The target is the bacterial small ribosomal subunit protein bS20.

Target sequence: MPNIQSAKKRMRQNEKRRVHNKSIKSAVKTHVKNFLSLVEKGEAEQAKKELPVVTSQLDKAWQKGLYHKNYVARKKSSLHKKLNNMAAAE

Starting antibody Fv, numbered sequentially along each chain: VH: EVQLVQSGAEVKKPGSSVKVSCKASGGTDNFFAVSWVRQAPGQGLEWMGAIDLDDGYTNYAQKFQGRVTITADESTSTAYMELSSLRSEDTAVYYCARADGDYETLAYWGQGTLVTVSS VL: NFMLTQPHSVSESPGKTVTISCTRSSGSIGSFSVQWYQQRPGSAPTTVIYENSKRPSGVPDRFSGSIDSSSNSASLTISGLKTEDEADYYCQSLSDDALYHIFGGGTKLTVL

Predicted structure:
């Protein structure tokens, strides 16, 4: 009987972790989408303010082990490049 | 086992466009990006660009910026590469390749699609 | 971005050992891992080394990879050469911004 209760506790904890991790990934995707929308609309000052929020969410997801370090580095570089090109492309 | 199956060979005239498809089959959906790599006859591998499968974001090599468009259709597990304003030097075999979670390794490759640009 | 320089060709007899170099022109070879791909004539490339020195399942242990920070290079070593090892070999690494894949120029290995 103890092994059955321990297995049920592990199952509940695994589901809670899965739901929490999905919410962290969803937050990253939402902030990336919001940033890209601001860039598309040409809202440079708002995009500048949003980029630190996006990078913070990416770092949070990386520290939780949800993304590989290279994915996070690549995404940050890509978003910074988009912001910088915004001023050049006019 | 995961397989990437590309569309068939094409013969194109200068100034036209080509769109090559890459369909994943037998697979898992834990890939993070699709890259396109070309190889001119007798030459080495040349990376063209990639699309992130989670949000559709694209990155292109500077050489191809403005001429290449990479897209993906999640419902059909298919990625596409379109190259416009074709020239004879665009004659090459075009490969799709899928990066795994570290993005560094192009773990799976399509069979290649020969695109011949001639007048 | 940087270049990855490989010898154009190398050749060696069956049973012997060959080493193919991959030298990075600027920045550190250690910034990102180095992959090695084998391409046989008429075929797509396949991975023989990833993460500098790891072999995918099915790749014989006579294939090995290494990094040398003092020469700023990676090496693919193939021991016990077989005629089936005759192929083109490419090294690859990420650009420093992690956005681009950079390939070496390729090395034709001939097994005589």
């Amino acid at each position: 009987m103890p092994n059955i209760q321990s297995a049920k506790k592990r199952m509940r904890q695994n589901e809670k972790r899965r739901v929490h991790n999905k919410s962290i990934k969803s937050a990253v995707k939402t902030h990336v989408k919001n940033f890209l929308s601001l860039v598309e609309k040409g809202e440079a000052e708002q995009a500048k303010k949003e980029l630190p929020v996006v990078t913070s969410q990416l770092d949070k997801a990386w520290q939780k082990g949800l993304y590989h370090k290279n994915y996070v580095a690549r995404k940050k570089s890509s978003l910074h490049k988009k912001l910088n090109n915004m001023a050049a492309a006019e | 086992e995961v397989q990437l199956v590309q569309s068939g060979a094409e013969v194109k005239k200068p100034g036209s466009s080509v769109k090559v498809s890459c369909k994943a089959s037998g697979g898992t959906d834990n890939f993070f990006a699709v890259s396109w790599v070309r190889q001119a006859p007798g030459q080495g591998l040349e990376w063209m660009g990639a699309i992130d499968l989670d949000d559709g974001y694209t990155n292109y090599a500077q050489k191809f910026q403005g001429r290449v468009t990479i897209t993906a259709d999640e419902s059909t597990s298919t990625a596409y590469m379109e190259l416009s304003s074709l020239r004879s030097e665009d004659t090459a075999v075009y490969y799709c390749a899928r990066a795994d979670g570290d993005y560094e390794t192009l773990a799976y490759w399509g069979q290649g699609t020969l695109v011949t640009v001639s007048s | 971005n940087f270049m990855l320089t490989q010898p154009h060709s190398v050749s060696e007899s069956p049973g012997k050992t060959v080493t193919i170099s991959c030298t990075r022109s600027s920045g550190s070879i250690g910034s990102f891992s180095v992959q090695w791909y084998q391409q046989r004539p008429g075929s797509a490339p396949t991975t023989v080394i990833y993460e500098n020195s790891k072999r995918p399942s099915g790749v014989p242990d006579r294939f090995s990879g290494s990094i040398d920070s003092s020469s700023n290079s990676a090496s693919l070593t193939i021991s016990g050469l077989k005629t089936e090892d005759e192929a083109d070999y490419y090294c690859q690494s990420l650009s420093d911004d992690a956005l681009y894949h950079i390939f070496g120029g390729g090395t034709k290995l001939t097994v005589l």

All structures and binding outcomes here are computed predictions, and none has been measured in an experiment.

The first mutant combines heavy Asp52Trp, heavy Tyr57Leu and light Ala98Tyr, and is predicted to bind worse than the start. Heavy Asp52 forms salt bridges with target Arg74 and Lys75, which tryptophan cannot replace, and light Ala98 sits against target Ala73 and Arg74, where a ring may not fit. The mutant has no reliable pose, so both explanations are inferences.

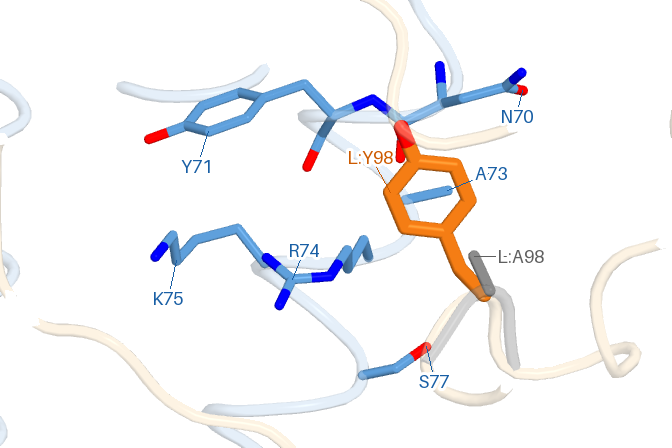
Light Ala98Tyr is overlaid on the earlier pose near target Ala73 and Arg74, with the old side chain gray, the new one orange and target residues blue. Each close-up shows one of several predicted models, with close polar atoms joined by dashes; the discussion ignores those that don't recur across predictions.

Light Ala98Trp, Leu99Ser and Tyr100Trp together are expected to reduce affinity relative to the start. The original CDR-L3 residues lie along the target helix at Ala73, Arg74, Ser77 and Ser78, with the tyrosine hydrogen-bonding to target Lys81. The new contacts are uncertain, but redistributing so much bulk plausibly spoils that fit.

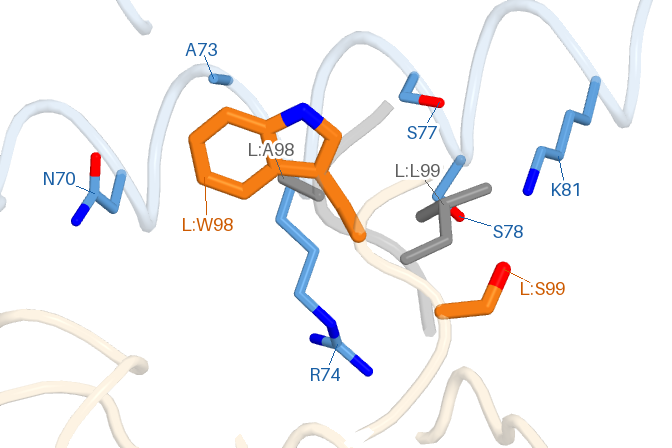
Light Ala98Trp and Leu99Ser are shown with target Ala73, Arg74, Ser77 and Ser78.

Pairing heavy Tyr57Arg with light Tyr100Leu is predicted to diminish binding. Heavy Tyr57 rests against target Ser78 and Lys82, so arginine could bring like charges together, while leucine lacks a hydroxyl to offer target Lys81. No dependable pose emerges to test either idea.

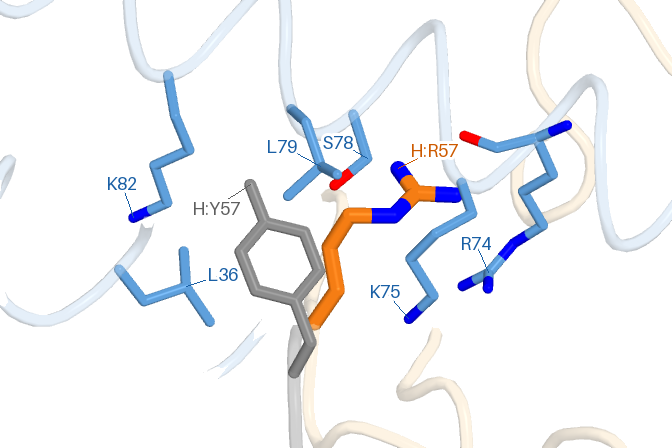
Heavy Tyr57Arg is overlaid on the earlier pose near target Ser78 and Lys82.

With light Asp97Trp and Tyr100Phe, the Fv is predicted to bind worse than the start, and its placement is unclear. Light Asp97 bonds to target Ser77 through its backbone, which tryptophan could in principle preserve. Phenylalanine drops the hydroxyl that probably engages target Lys81.

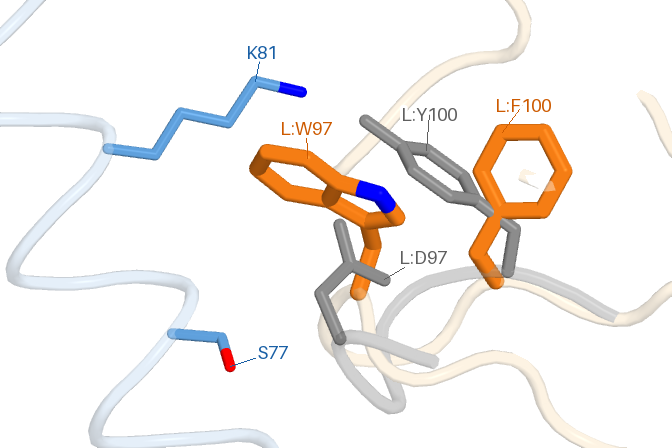
Light Asp97Trp and Tyr100Phe are overlaid on the earlier pose beside target Ser77 and Lys81.

Heavy Tyr57Ile, heavy Asn59Thr and light Ser53Asn are predicted to boost binding. Isoleucine keeps the contacts with target Ser78 and Lys82 and also reaches target Leu36, a natural partner for an aliphatic side chain. Heavy Thr59 grazes target Ser78, where asparagine had no steady contact, and light position 53 has no steady partner either way. Isoleucine seems the likeliest contributor, though it is not tested alone. All three substitutions carry forward as the best design so far.

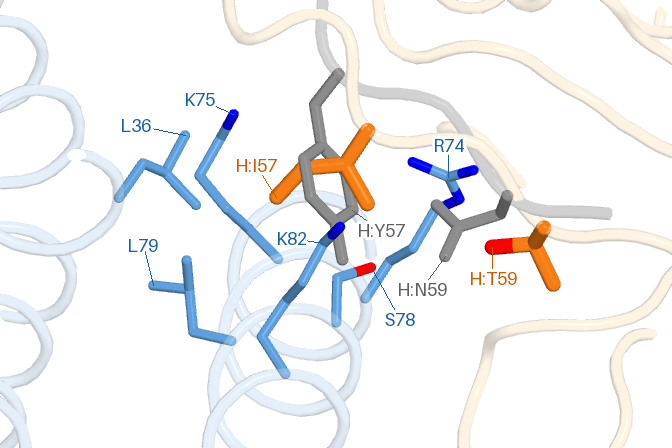
Heavy Tyr57Ile and Asn59Thr are shown with target Leu36, Ser78 and Lys82.

On that background, heavy Asp102Phe, heavy Tyr103Ile and light Ala98Ser are expected to reduce affinity. Heavy Ile103 adds target Asn70 and Tyr71 to the existing Arg74 contact, but heavy Phe102 only brushes target His68, and light Ser98 sits more loosely than alanine. Elsewhere, heavy Asp52 loses its salt bridge to target Arg74, heavy Ile57 leaves target Ser78 and light Phe32 leaves target Asn70, suggesting a broadly unsettled interface.

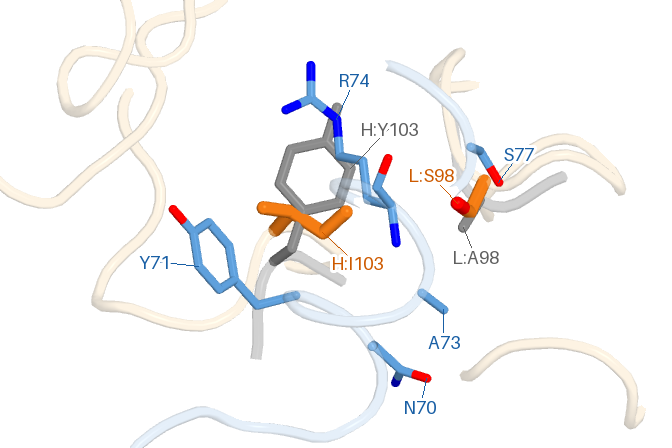
Heavy Tyr103Ile and light Ala98Ser are shown with target Asn70, Tyr71, Ala73 and Arg74.

A mutant carrying heavy Tyr103Ile, light Asp97Glu and light Ala98Ser is predicted to bind far worse than the best design so far. The replaced residues meet target Ala73, Arg74 and Ser77. A longer acid might disturb the loop's backbone bond to that serine, but without a trustworthy pose the cause remains open.

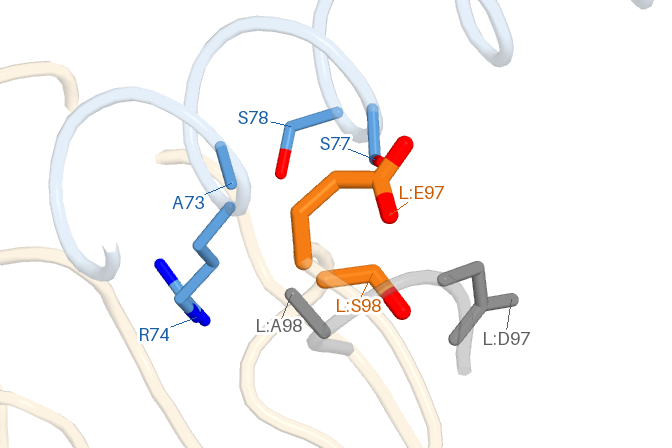
Light Asp97Glu and Ala98Ser are overlaid on the earlier pose near target Ala73, Arg74 and Ser77.

Heavy Phe31Ile with light Asp97Lys is predicted to diminish binding sharply. In the best design so far, heavy Phe31 leans against target Lys29. The mutant cannot be placed reliably, but it gives up that ring and turns an acid into a base beside a strongly basic target, and either could hurt.

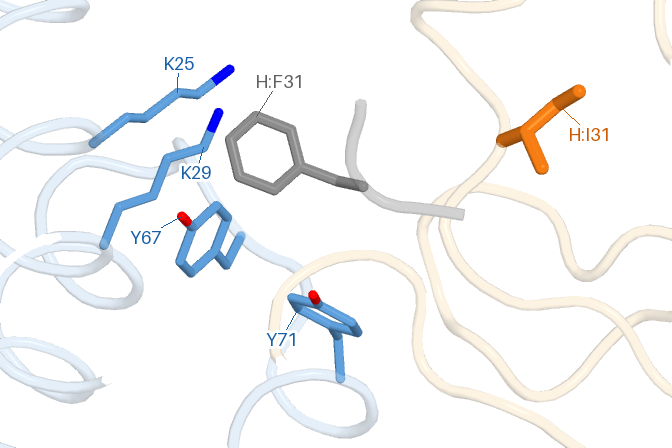
Heavy Phe31Ile is overlaid on the earlier pose near target Lys25, Lys29, Tyr67 and Tyr71.

Heavy Asp54Lys, Ile57Leu and Asp102Thr are expected to reduce affinity. Heavy Asp54 forms salt bridges with target Lys29 and Lys75 in the best design so far, whereas lysine finds no lasting partner. Heavy Leu57 retains target Leu36 and Lys82, and heavy Thr102 retains target His68 while making a backbone bond to target Asn70, so the charge reversal is the likeliest cost.

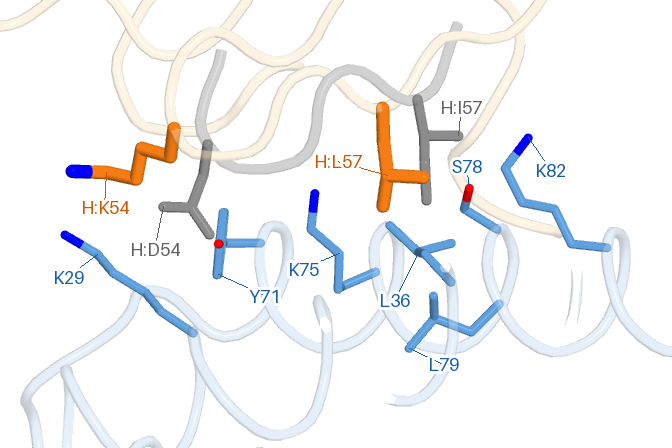
Heavy Ile57Leu and Asp54Lys are shown with target Lys29, Leu36, Lys75 and Lys82.

The heavy Phe31Leu and Asp55Ser mutant is predicted to bind worse. Leucine loses the ring's contact with target Lys29. Serine gives up contact with target Val32 and replaces the salt bridge to target Lys75 with a hydrogen bond. Heavy Asp54 now lies against target Tyr71, apparently without making up the difference.

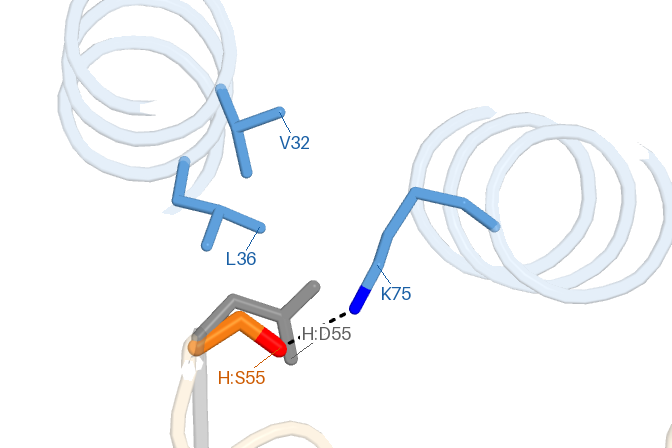
Heavy Asp55Ser is shown with target Val32, Leu36 and Lys75.

Combining heavy Tyr103Leu, light Glu51Asp and light Leu99Phe is expected to reduce affinity greatly. Beforehand, heavy Tyr103 meets target Arg74, light Glu51 skims target His68, and light Leu99 fits against target Ser77 and Ser78. A rigid ring may suit that helical surface poorly, though the mutant's pose is too uncertain to tell.

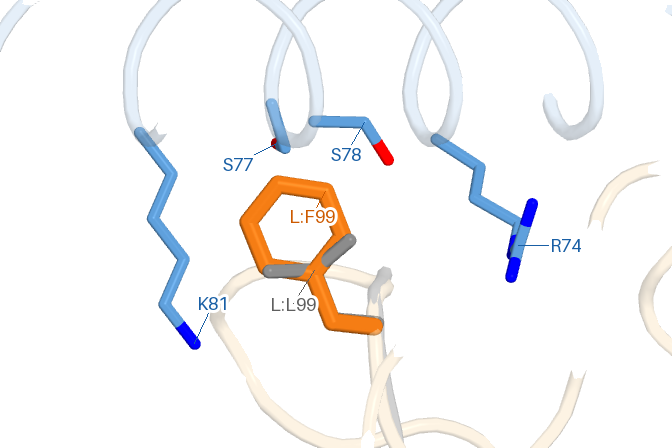
Light Leu99Phe is overlaid on the earlier pose beside target Ser77 and Ser78.

Heavy Asp52Ile, Thr59Ser and Gly101Pro give a mutant predicted to bind far worse, with no settled pose. Isoleucine cannot reproduce the aspartate's hydrogen bond to target Tyr71 or its salt bridges to target Arg74 and Lys75. The other two positions make only glancing contacts, although proline could also reshape CDR-H3.

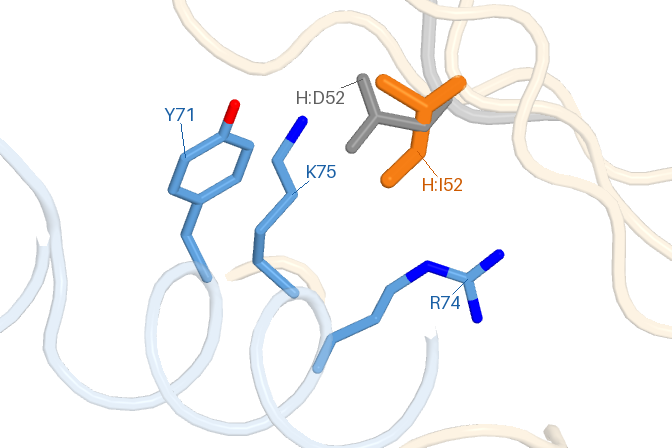
Heavy Asp52Ile is shown with target Tyr71, Arg74 and Lys75.

Heavy Asn30Asp and Phe31Tyr are expected to enhance affinity. Where asparagine had no steady partner, heavy Asp30 forms a salt bridge with target Lys25, and the neighboring ring shifts from target Lys29 to target Tyr67 and Tyr71. Both charge pairing and aromatic contact may help, and both substitutions join the best design so far.

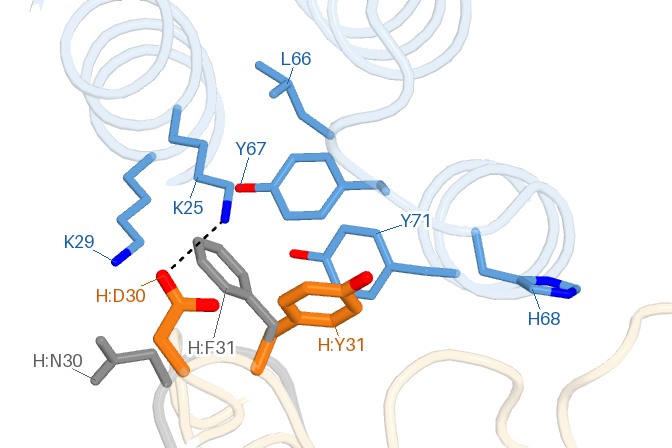
Heavy Phe31Tyr and Asn30Asp are shown with target Lys25, Lys29, Tyr67 and Tyr71.

Against this design, heavy Ile57Ser with Glu104Gln is predicted to diminish binding greatly. Serine loses target Leu36 and only grazes target Ser78 and Lys82. Glutamine stays against target Asn70 and even adds a hydrogen bond to it, but removes a negative charge. The lost hydrophobic contact, the lost charge or both may be responsible.

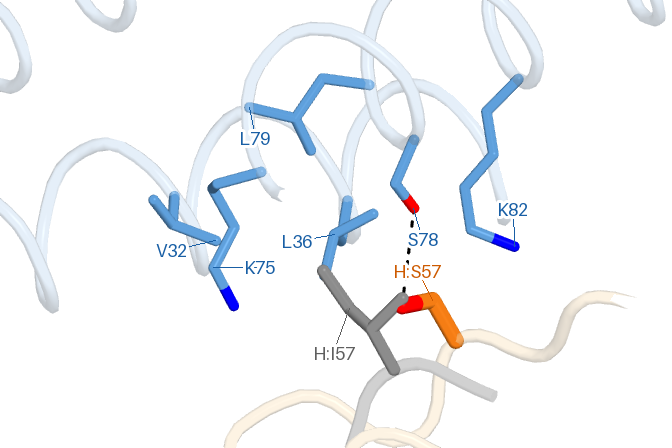
Heavy Ile57Ser is shown with target Leu36, Ser78 and Lys82.

With heavy Tyr31Phe and light Ala98Glu, the Fv is predicted to bind far worse. The first substitution removes the hydroxyl from the ring beside target Tyr67 and Tyr71, and the second enlarges a residue touching target Arg74. Glutamate might seem a good partner for arginine, but there may be too little room; no reliable pose settles the question.

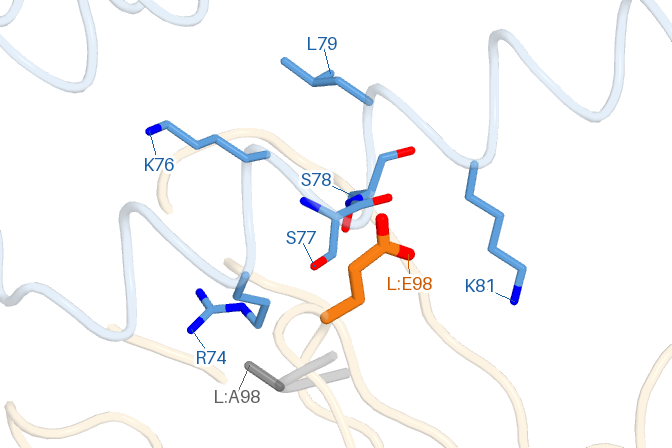
Light Ala98Glu is overlaid on the earlier pose near target Arg74, Ser77 and Lys81.

Heavy Asp52Thr, heavy Glu104His and light Ala98Ile are expected to reduce affinity steeply. They remove the acid bridging target Arg74 and Lys75 and the acid beside target Asn70, while adding bulk against that same arginine. The new contacts are unresolved, but weaker charge pairing and crowding are both plausible.

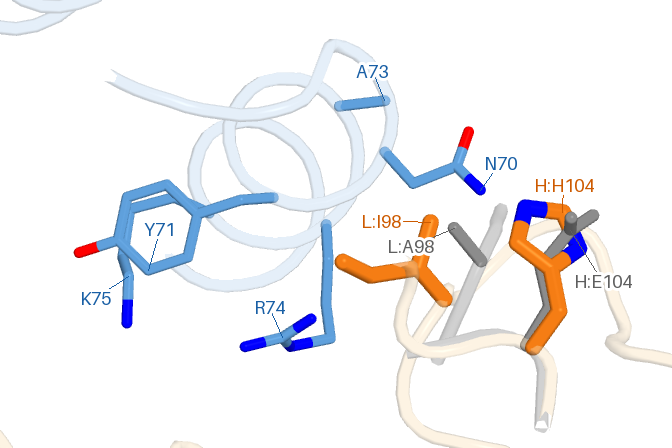
Light Ala98Ile and heavy Glu104His are overlaid on the earlier pose near target Asn70, Ala73 and Arg74.

Heavy Thr59Asn with Tyr103Arg is predicted to boost binding, and both are kept. The restored asparagine hydrogen-bonds to target Ser78 and Lys81, where threonine only brushed the serine. Heavy Arg103 trades the tyrosine's contact with target Arg74 for a backbone bond to target Asn70. Heavy Asp102 gains contact with target Tyr67 and a bond to the backbone of target His68, and heavy Asp52 settles against target Arg74. In exchange, heavy Asp54 loses its bonds to target Tyr71 and Lys75, and heavy Asp55 leaves target Val32. The contacts show no role for the added positive charge, so the gain may reflect a reseating of the loops.

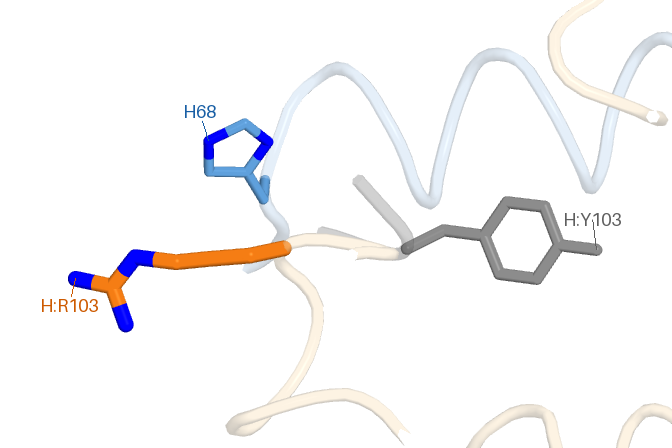
Heavy Tyr103Arg is shown near target His68, with the old binder overlaid on the new pose.

This mutant is the best design overall and is predicted to bind far better than the start, with a confidently modelled interface. It differs from the start by heavy Asn30Asp, Phe31Tyr, Tyr57Ile and Tyr103Arg, and light Ser53Asn.

Final sequence: VH: EVQLVQSGAEVKKPGSSVKVSCKASGGTDDYFAVSWVRQAPGQGLEWMGAIDLDDGITNYAQKFQGRVTITADESTSTAYMELSSLRSEDTAVYYCARADGDRETLAYWGQGTLVTVSS VL: NFMLTQPHSVSESPGKTVTISCTRSSGSIGSFSVQWYQQRPGSAPTTVIYENNKRPSGVPDRFSGSIDSSSNSASLTISGLKTEDEADYYCQSLSDDALYHIFGGGTKLTVL

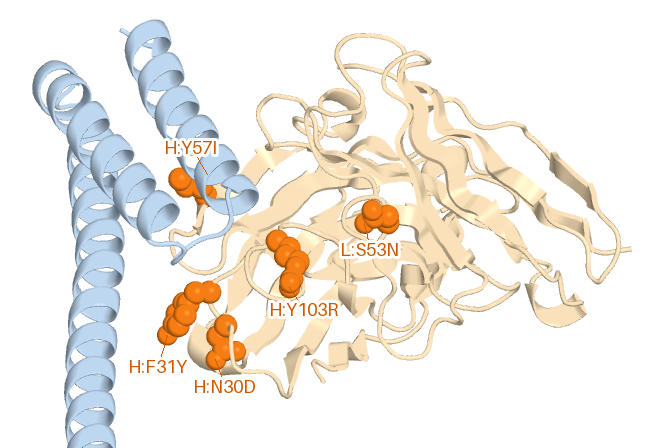
The final complex shows the target in pale blue and the binder in pale orange, with side chains that differ from the start as orange spheres.

The predictions favor a binder that meets this target's basic helix with acids: heavy Asp52 against target Arg74 and Lys75, heavy Asp55 against that lysine and heavy Glu104 against that arginine. Around them, they favor a branched hydrophobic residue at heavy 57 reaching target Leu36, a hydrogen-bonding amide at heavy 59, and heavy Asp102 beside the target loop at Tyr67 and His68. Heavy Phe32 and light Phe32 supply rings against target Tyr71 and Asn70, respectively. An acid at heavy 30 and tyrosine at heavy 31 are favored as a pair, though neither is among the final pose's main contacts.

In the light chain, the predictions favor leaving CDR-L3 intact, with the Asp97 backbone bonded to target Ser77, a small Ala98, an aliphatic Leu99, and Tyr100 bonded to target Lys81. They disfavor removing or reversing the interface acids, enlarging light 98, or making heavy 57 small and polar. Because every mutant changes several residues at once, each of these preferences is an inference from combinations.